# Mutating a minibinder against a RidA family protein

The target was a RidA family protein from Pseudoalteromonas.

Target sequence: MSIEAVQAPLYPPCRVVGDLVFVSGQNAEVNGYIQSDNIVDQTKTIFELLAVTLASAGCSFQDVIKVNGFLHTEDDFEQFNQVYREYFGPQHGSYPARSMALGVLTQKHQQNKALIEIELVAQKRA

Starting binder sequence: SMTARESAQIIVGRARELAESGLGLNEYEIYEELLKFVAGNEELRKFLIRFANKFLEWAAFLIAQQ

Here is the predicted structure of the unmutated complex.
Amino acid sequence: MSIEAVQAPLYPPCRVVGDLVFVSGQNAEVNGYIQSDNIVDQTKTIFELLAVTLASAGCSFQDVIKVNGFLHTEDDFEQFNQVYREYFGPQHGSYPARSMALGVLTQKHQQNKALIEIELVAQKRA
Amino acid sequence: SMTARESAQIIVGRARELAESGLGLNEYEIYEELLKFVAGNEELRKFLIRFANKFLEWAAFLIAQQ
Repeated sequence: MSIEAVQAPLYPPCRVVGDLVFVSGQNAEVNGYIQSDNIVDQTKTIFELLAVTLASAGCSFQDVIKVNGFLHTEDDFEQFNQVYREYFGPQHGSYPARSMALGVLTQKHQQNKALIEIELVAQKRA
Repeated sequence: SMTARESAQIIVGRARELAESGLGLNEYEIYEELLKFVAGNEELRKFLIRFANKFLEWAAFLIAQQ
């Protein structure tokens, strides 16, 4: 296999700059496919994948200071928020700032029905 | 039962040890060692297998940081 056959991804799973961790946008793709067509399952899958990325940077959801979400349809917003509350809120000790863009064409929606994409910023402790 | 955060921390911790070991493992060899590591824990094993591509991506990233 030639070196040209194994291309680097366009971007890393995260970038660390000082104590800040900028996490690339994550959709619910697992092994090349989005396995579910509902927002609850896709959002839970995204948070499971983000747990791996955060752990790899030495962080957890407690270290997250900003969340950006990109949601395909506003009709899914209430159910998305139900999953979101399992991870963030004053009761969890993690209450990041949040921005949501609703009504957006998410990456791969036309091909893989991605309903939501989430990116994070975390701050490492000490 | 174990949360996704807990599973990720355990598996990533082992992957980092392997990447830093000086054995020169590539990402596929690290993943194979992770499979051995989790063999006795069904929840960890299911998590590792389900998210195999994510762990391979991260192992490659860890190796590149060495």

All structures and binding outcomes here were predicted computationally, and none was measured.

## Round 1: Ala4Leu/Arg50Phe

The binder mutations Ala4Leu/Arg50Phe made predicted binding far weaker. Ala4, in helix 1, had rested against target Glu48. Arg50, in helix 3, had formed a salt bridge with that glutamate and hydrogen bonds with target Thr45 and Asn31. Phenylalanine cannot form a salt bridge, and leucine may have been crowded, but the variant could not be placed reliably and neither mutation was tested alone.

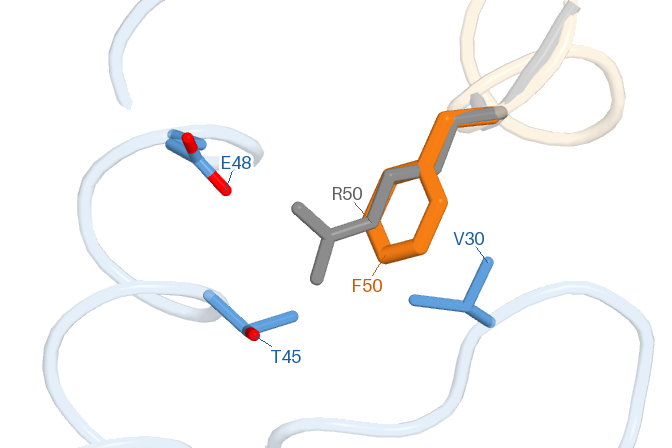
Arg50Phe overlaid on the parent's pose, with the old side chain gray, the new one orange and target Val30, Thr45 and Glu48 blue. Throughout, dashed lines are the polar contacts of just the one model drawn; some don't hold up in repeat predictions, and the text doesn't count them.

## Round 2: Val12Tyr

With Val12Tyr, computed binding went down. Valine, in helix 1, had fitted against Ala55 and Ser56 on a target helix. The variant's placement was uncertain, but a bulky ring plausibly needed more room than this spot offered.

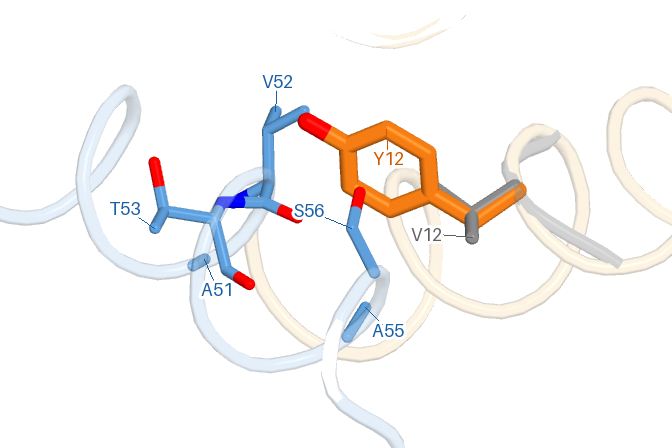
Val12Tyr overlaid on the parent's pose, beside target Val52, Ala55 and Ser56.

## Round 3: Trp58Tyr

Trp58Tyr strengthened predicted binding and entered the parent sequence. Either ring, projecting from helix 4, lay against target Ser56, while binder Phe61 lost its contact with target Pro13. A smaller side chain may have fitted more easily, though the contacts did not explain the gain.

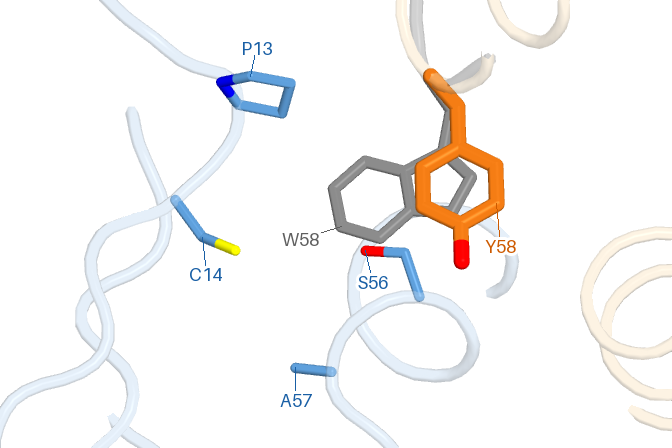
Trp58Tyr with target Pro13, Cys14, Ser56 and Ala57.

## Round 4: Val12Asn

Computed binding fell sharply with Val12Asn. Valine's fit against target Ala55 and Ser56 gave way to an uncertain binding arrangement. Asparagine is close to valine in size, so polarity was the likelier problem: burying an amide is costly without hydrogen-bond partners.

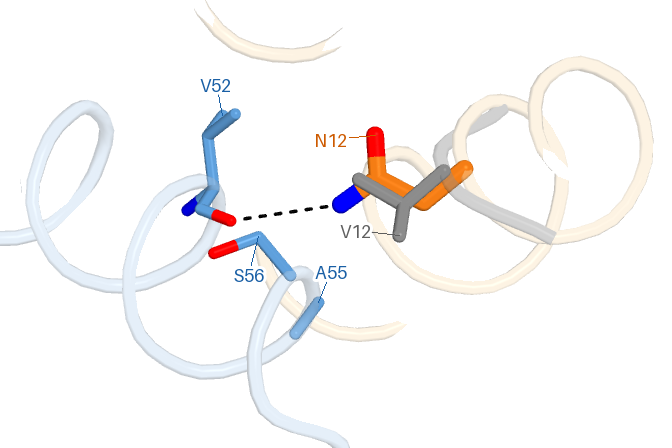
Val12Asn with target Val52, Ala55 and Ser56.

## Round 5: Arg5Ser

Arg5Ser made predicted binding much stronger and was carried forward. Arginine, in helix 1, had leaned on target Ser60, whereas serine only grazed target Ala51, Ser60 and Phe61. Binder Val12 also lost contact with target Ser56. Added contact could not account for the gain; perhaps arginine's broad guanidinium group had sat awkwardly there.

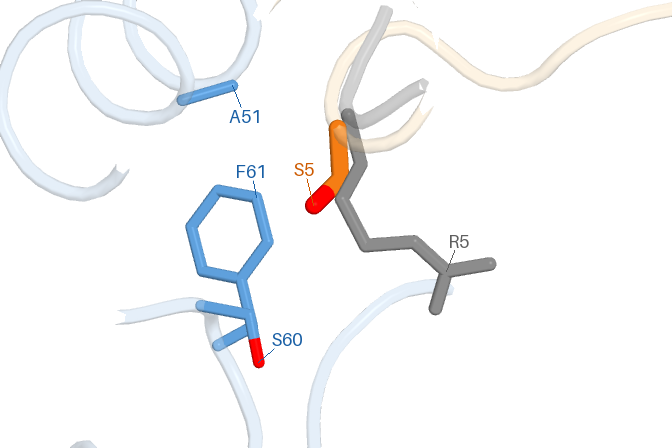
Arg5Ser with target Ala51, Ser60 and Phe61.

## Round 6: Phe47Ala/Glu57Arg

Phe47Ala/Glu57Arg sent computed binding steeply down. Phe47, in helix 3, had covered target Val52, and alanine made no lasting contact. In helix 4, position 57 merely traded a glancing contact with target Pro13 for one with Pro9. Lost hydrophobic packing seemed the likelier cause, although the mutations were not separated.

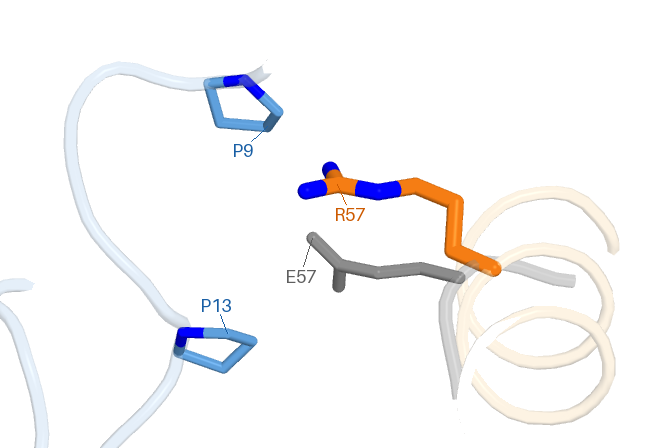
Glu57Arg with target Pro9 and Pro13.

## Round 7: Ala4Thr/Lys54Glu

Predicted binding was far weaker after Ala4Thr/Lys54Glu. Threonine preserved the contact with target Glu48. Lys54, in helix 4, had hydrogen-bonded to target Gln26 and Thr53 while lying across Leu49 and Val52; glutamate kept only the Leu49 contact. Binder Arg50 also lost its backbone hydrogen bond to target Asn31. A shorter, oppositely charged side chain probably could not replace lysine, though threonine may have contributed.

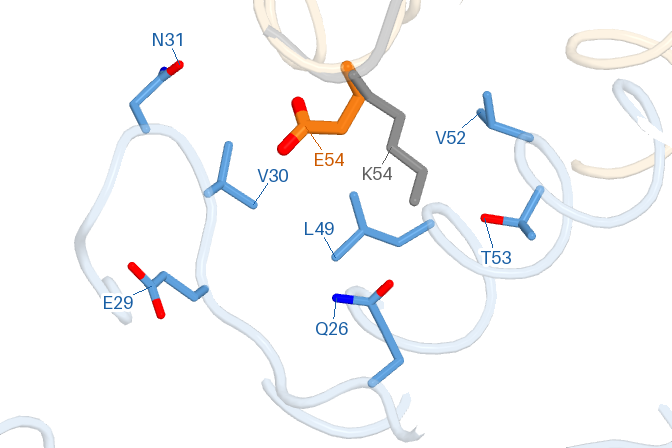
Lys54Glu with target Gln26, Leu49, Val52 and Thr53.

## Round 8: Ser7Lys/Phe51Tyr

Computed binding went up with Ser7Lys/Phe51Tyr, and both mutations joined the parent sequence. Position 7, in helix 1, had no stable target contact either way. In the loop before helix 4, Tyr51 retained phenylalanine's packing against target Val30, Glu48 and Leu49 and added a hydrogen bond to Glu48, which lost its salt bridge with binder Arg50. The hydroxyl may have helped, but its effect was not isolated.

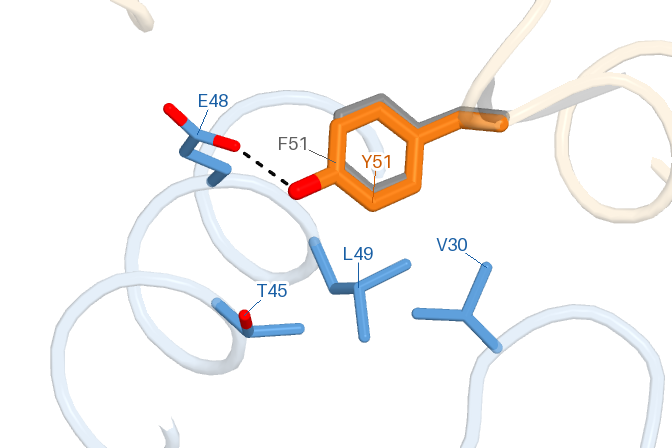
Phe51Tyr with target Val30, Thr45, Glu48 and Leu49.

## Round 9: Ser5Asp/Tyr58Ala

Ser5Asp/Tyr58Ala gave stronger predicted binding and became the parent sequence. Aspartate settled against target Ser60 and Phe61, where serine had made little contact. Alanine gave up tyrosine's packing on target Ser56, only skimming it and Val52. Meanwhile, binder Glu57 reached target Pro13, and binder Phe61 reached target Pro13 and Cys14. Removing the ring may have let helix 4 settle differently, but either mutation could have produced the gain.

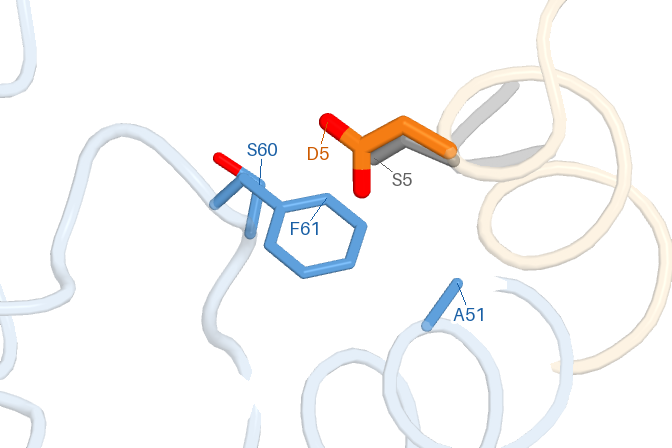
Ser5Asp with target Ala51, Ser60 and Phe61.

## Round 10: Ile49Thr/Arg50Ile

Ile49Thr/Arg50Ile left computed binding about level and was not kept. Position 49, in helix 3, did not engage the target in either form. Arg50 by now only brushed the surface around target Asn31 and Glu48, and isoleucine lightly touched target Val30 and Asn31, so there was apparently little to lose. Binder Asp5 gained a hydrogen bond to the backbone of target Phe61.

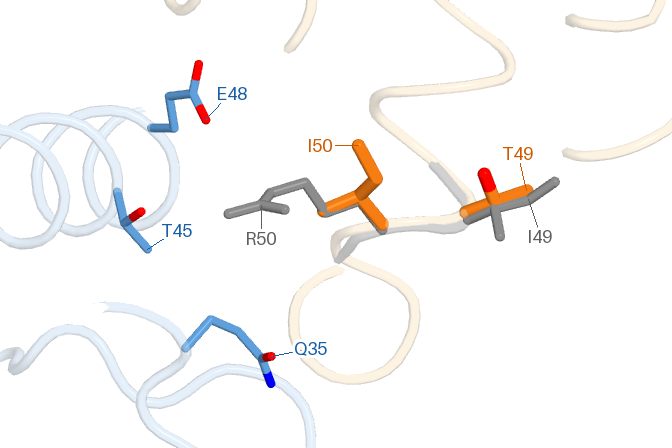
Ile49Thr/Arg50Ile with target Gln35, Thr45 and Glu48.

## Round 11: Phe55Tyr/Leu62Gly

The helix 4 mutations Phe55Tyr/Leu62Gly weakened predicted binding. Tyrosine still met target Val52, but glycine lost leucine's contact with target Ser56. Binder Gln9 left target Ala55, while binder Val12 and Phe61 gained contacts with target Val52 and Ala57, respectively. Glycine may have cost both packing and helix stability, though a penalty from tyrosine's hydroxyl remained possible.

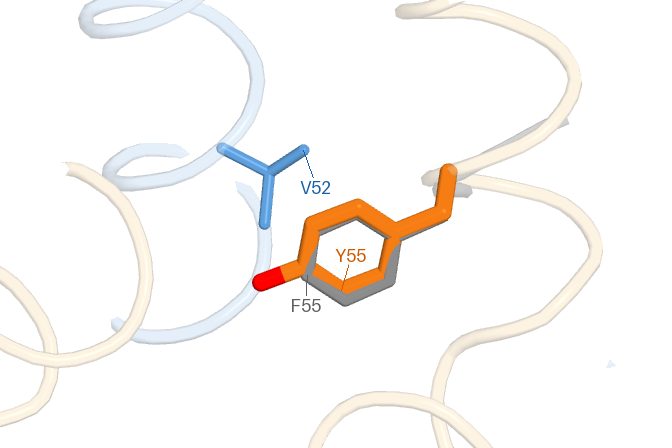
Phe55Tyr with target Val52.

## Round 12: Tyr51Trp

Tyr51Trp made little difference to predicted binding, so tyrosine stayed. Tryptophan likewise lay against target Val30, Glu48 and Leu49 and hydrogen-bonded to Glu48, additionally reaching Thr45. Both side chains combine an aromatic surface with a hydrogen-bond donor, which probably made them interchangeable.

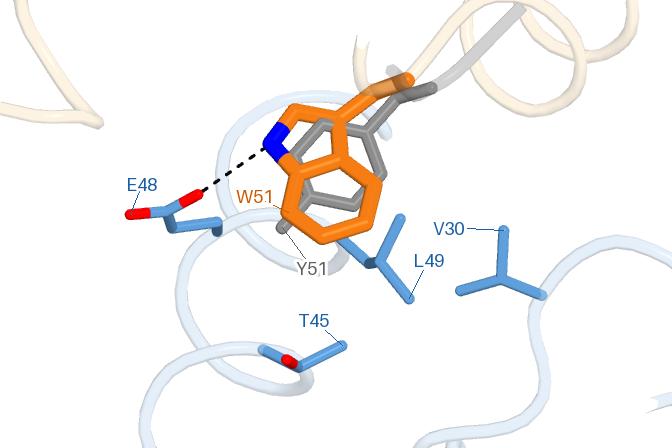
Tyr51Trp with target Val30, Thr45, Glu48 and Leu49.

## Round 13: Asp5Lys/Glu57Asp

Computed binding held roughly steady with Asp5Lys/Glu57Asp, which was not adopted. Lysine kept the contact with target Ser60 and exchanged packing on target Phe61 for a hydrogen bond to target Gln62. Binder positions 57 and 61 both lost target Pro13, and binder Gln9 lost target Ala55 and Cys59. Gains may have offset losses, but position 5 did not appear to require a negative charge.

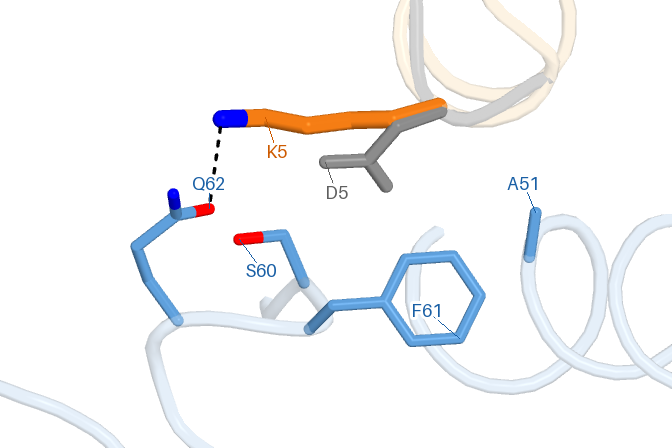
Asp5Lys with target Ala51, Ser60, Phe61 and Gln62.

## Round 14: Asn53Asp

After Asn53Asp, predicted binding was essentially unchanged, and the parent sequence stood. Asparagine, early in helix 4, had hydrogen-bonded to Asn31 in a target loop. Aspartate rested against the same residue and made a backbone hydrogen bond, which may have compensated.

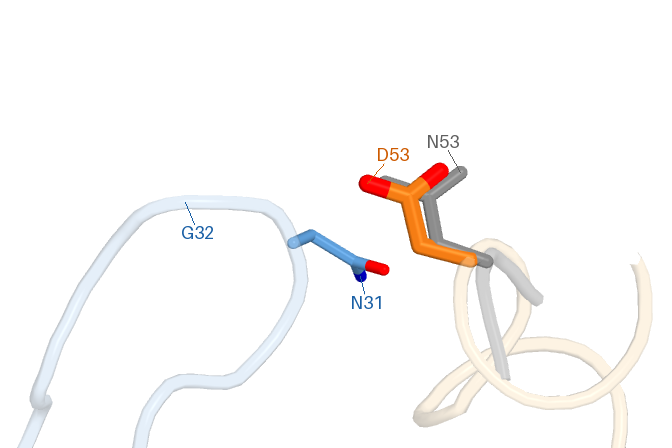
Asn53Asp with target Asn31 and Gly32.

## Round 15: Val12Trp

Val12Trp brought computed binding down. Tryptophan maintained the contacts with target Ala55 and Ser56, but binder Phe61 and Leu62 both lost Ser56. New contacts from binder Asp5 to target Phe61 and from binder Phe61 to target Pro12 evidently did not compensate. The large ring probably crowded helix 4, consistent with the result for Val12Tyr.

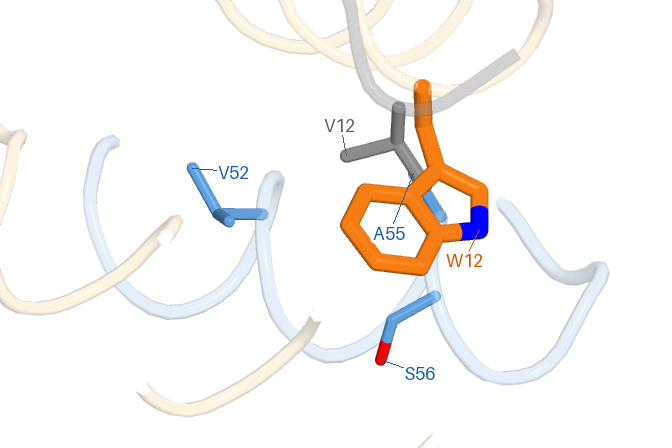
Val12Trp with target Val52, Ala55 and Ser56.

## Round 16: Phe55Trp

Predicted binding stayed much the same with Phe55Trp, and phenylalanine was retained. Either ring covered target Val52, although binder Ala8 lost that residue and binder Asn53 lost its hydrogen bond to target Asn31. This position seemed to tolerate extra bulk without benefiting from it.

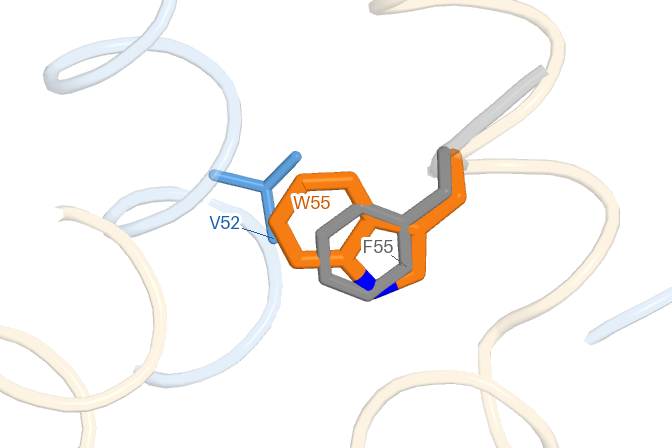
Phe55Trp with target Val52.

## Round 17: Ser1Gly/Asn53Arg

Ser1Gly/Asn53Arg scarcely moved computed binding and was set aside. The binder's first residue made no persistent target contact in either form. Arg53, like aspartate before it, lay against target Asn31 with a backbone hydrogen bond, suggesting that charge mattered little here.

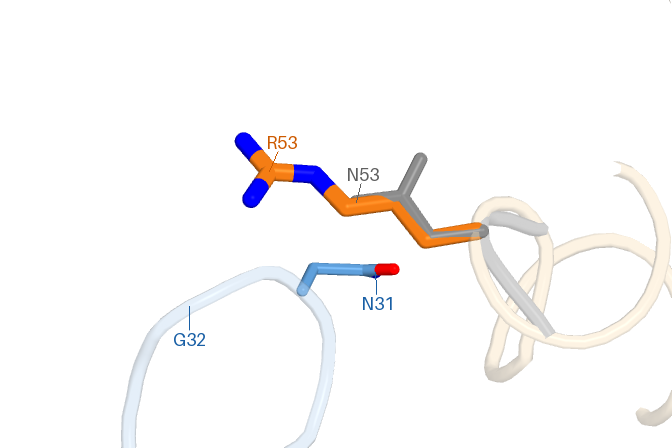
Asn53Arg with target Asn31 and Gly32.

## Round 18: Asn53Glu

Asn53Glu produced no appreciable change in predicted binding and was not kept. Glutamate touched target Asn31 without asparagine's hydrogen bond, implying that this bond contributed little.

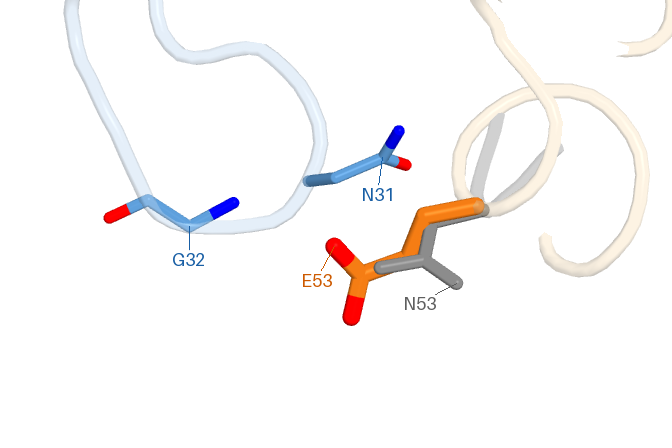
Asn53Glu with target Asn31 and Gly32.

## What the predictions favor

The best design came from round 9 and carried Arg5Asp/Ser7Lys/Phe51Tyr/Trp58Ala. Its predicted binding was far stronger than the starting binder's, and its interface was modelled with confidence.

Final binder sequence: SMTADEKAQIIVGRARELAESGLGLNEYEIYEELLKFVAGNEELRKFLIRYANKFLEAAAFLIAQQ

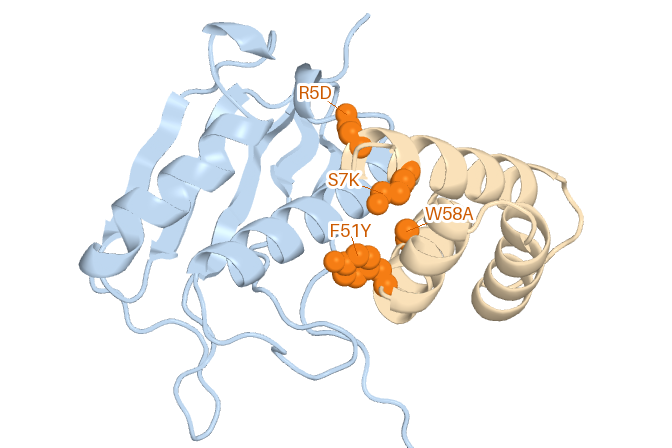
The final complex, with the target pale blue, the binder pale orange and side chains that differ from the start as orange spheres.

The predictions favored hydrophobic cover for the target helix spanning Glu48 to Ser56, supplied by binder Ala4, Ala8, Val12, Phe47, Phe55 and Leu62. They also favored an aromatic hydrogen-bond donor at binder position 51, facing target Glu48, and lysine at 54, reaching target Gln26 and Thr53. Binder position 12 did best with compact, nonpolar valine, while 55 accepted phenylalanine or tryptophan and 53 tolerated either charge.

In the binder, the predictions argued against aromatic residues or asparagine at 12, arginine at 5 and tryptophan at 58. With less certainty, because the mutations came in pairs, they also argued against enlarging Ala4, trimming Phe47 or Leu62, and reversing the charge of Lys54.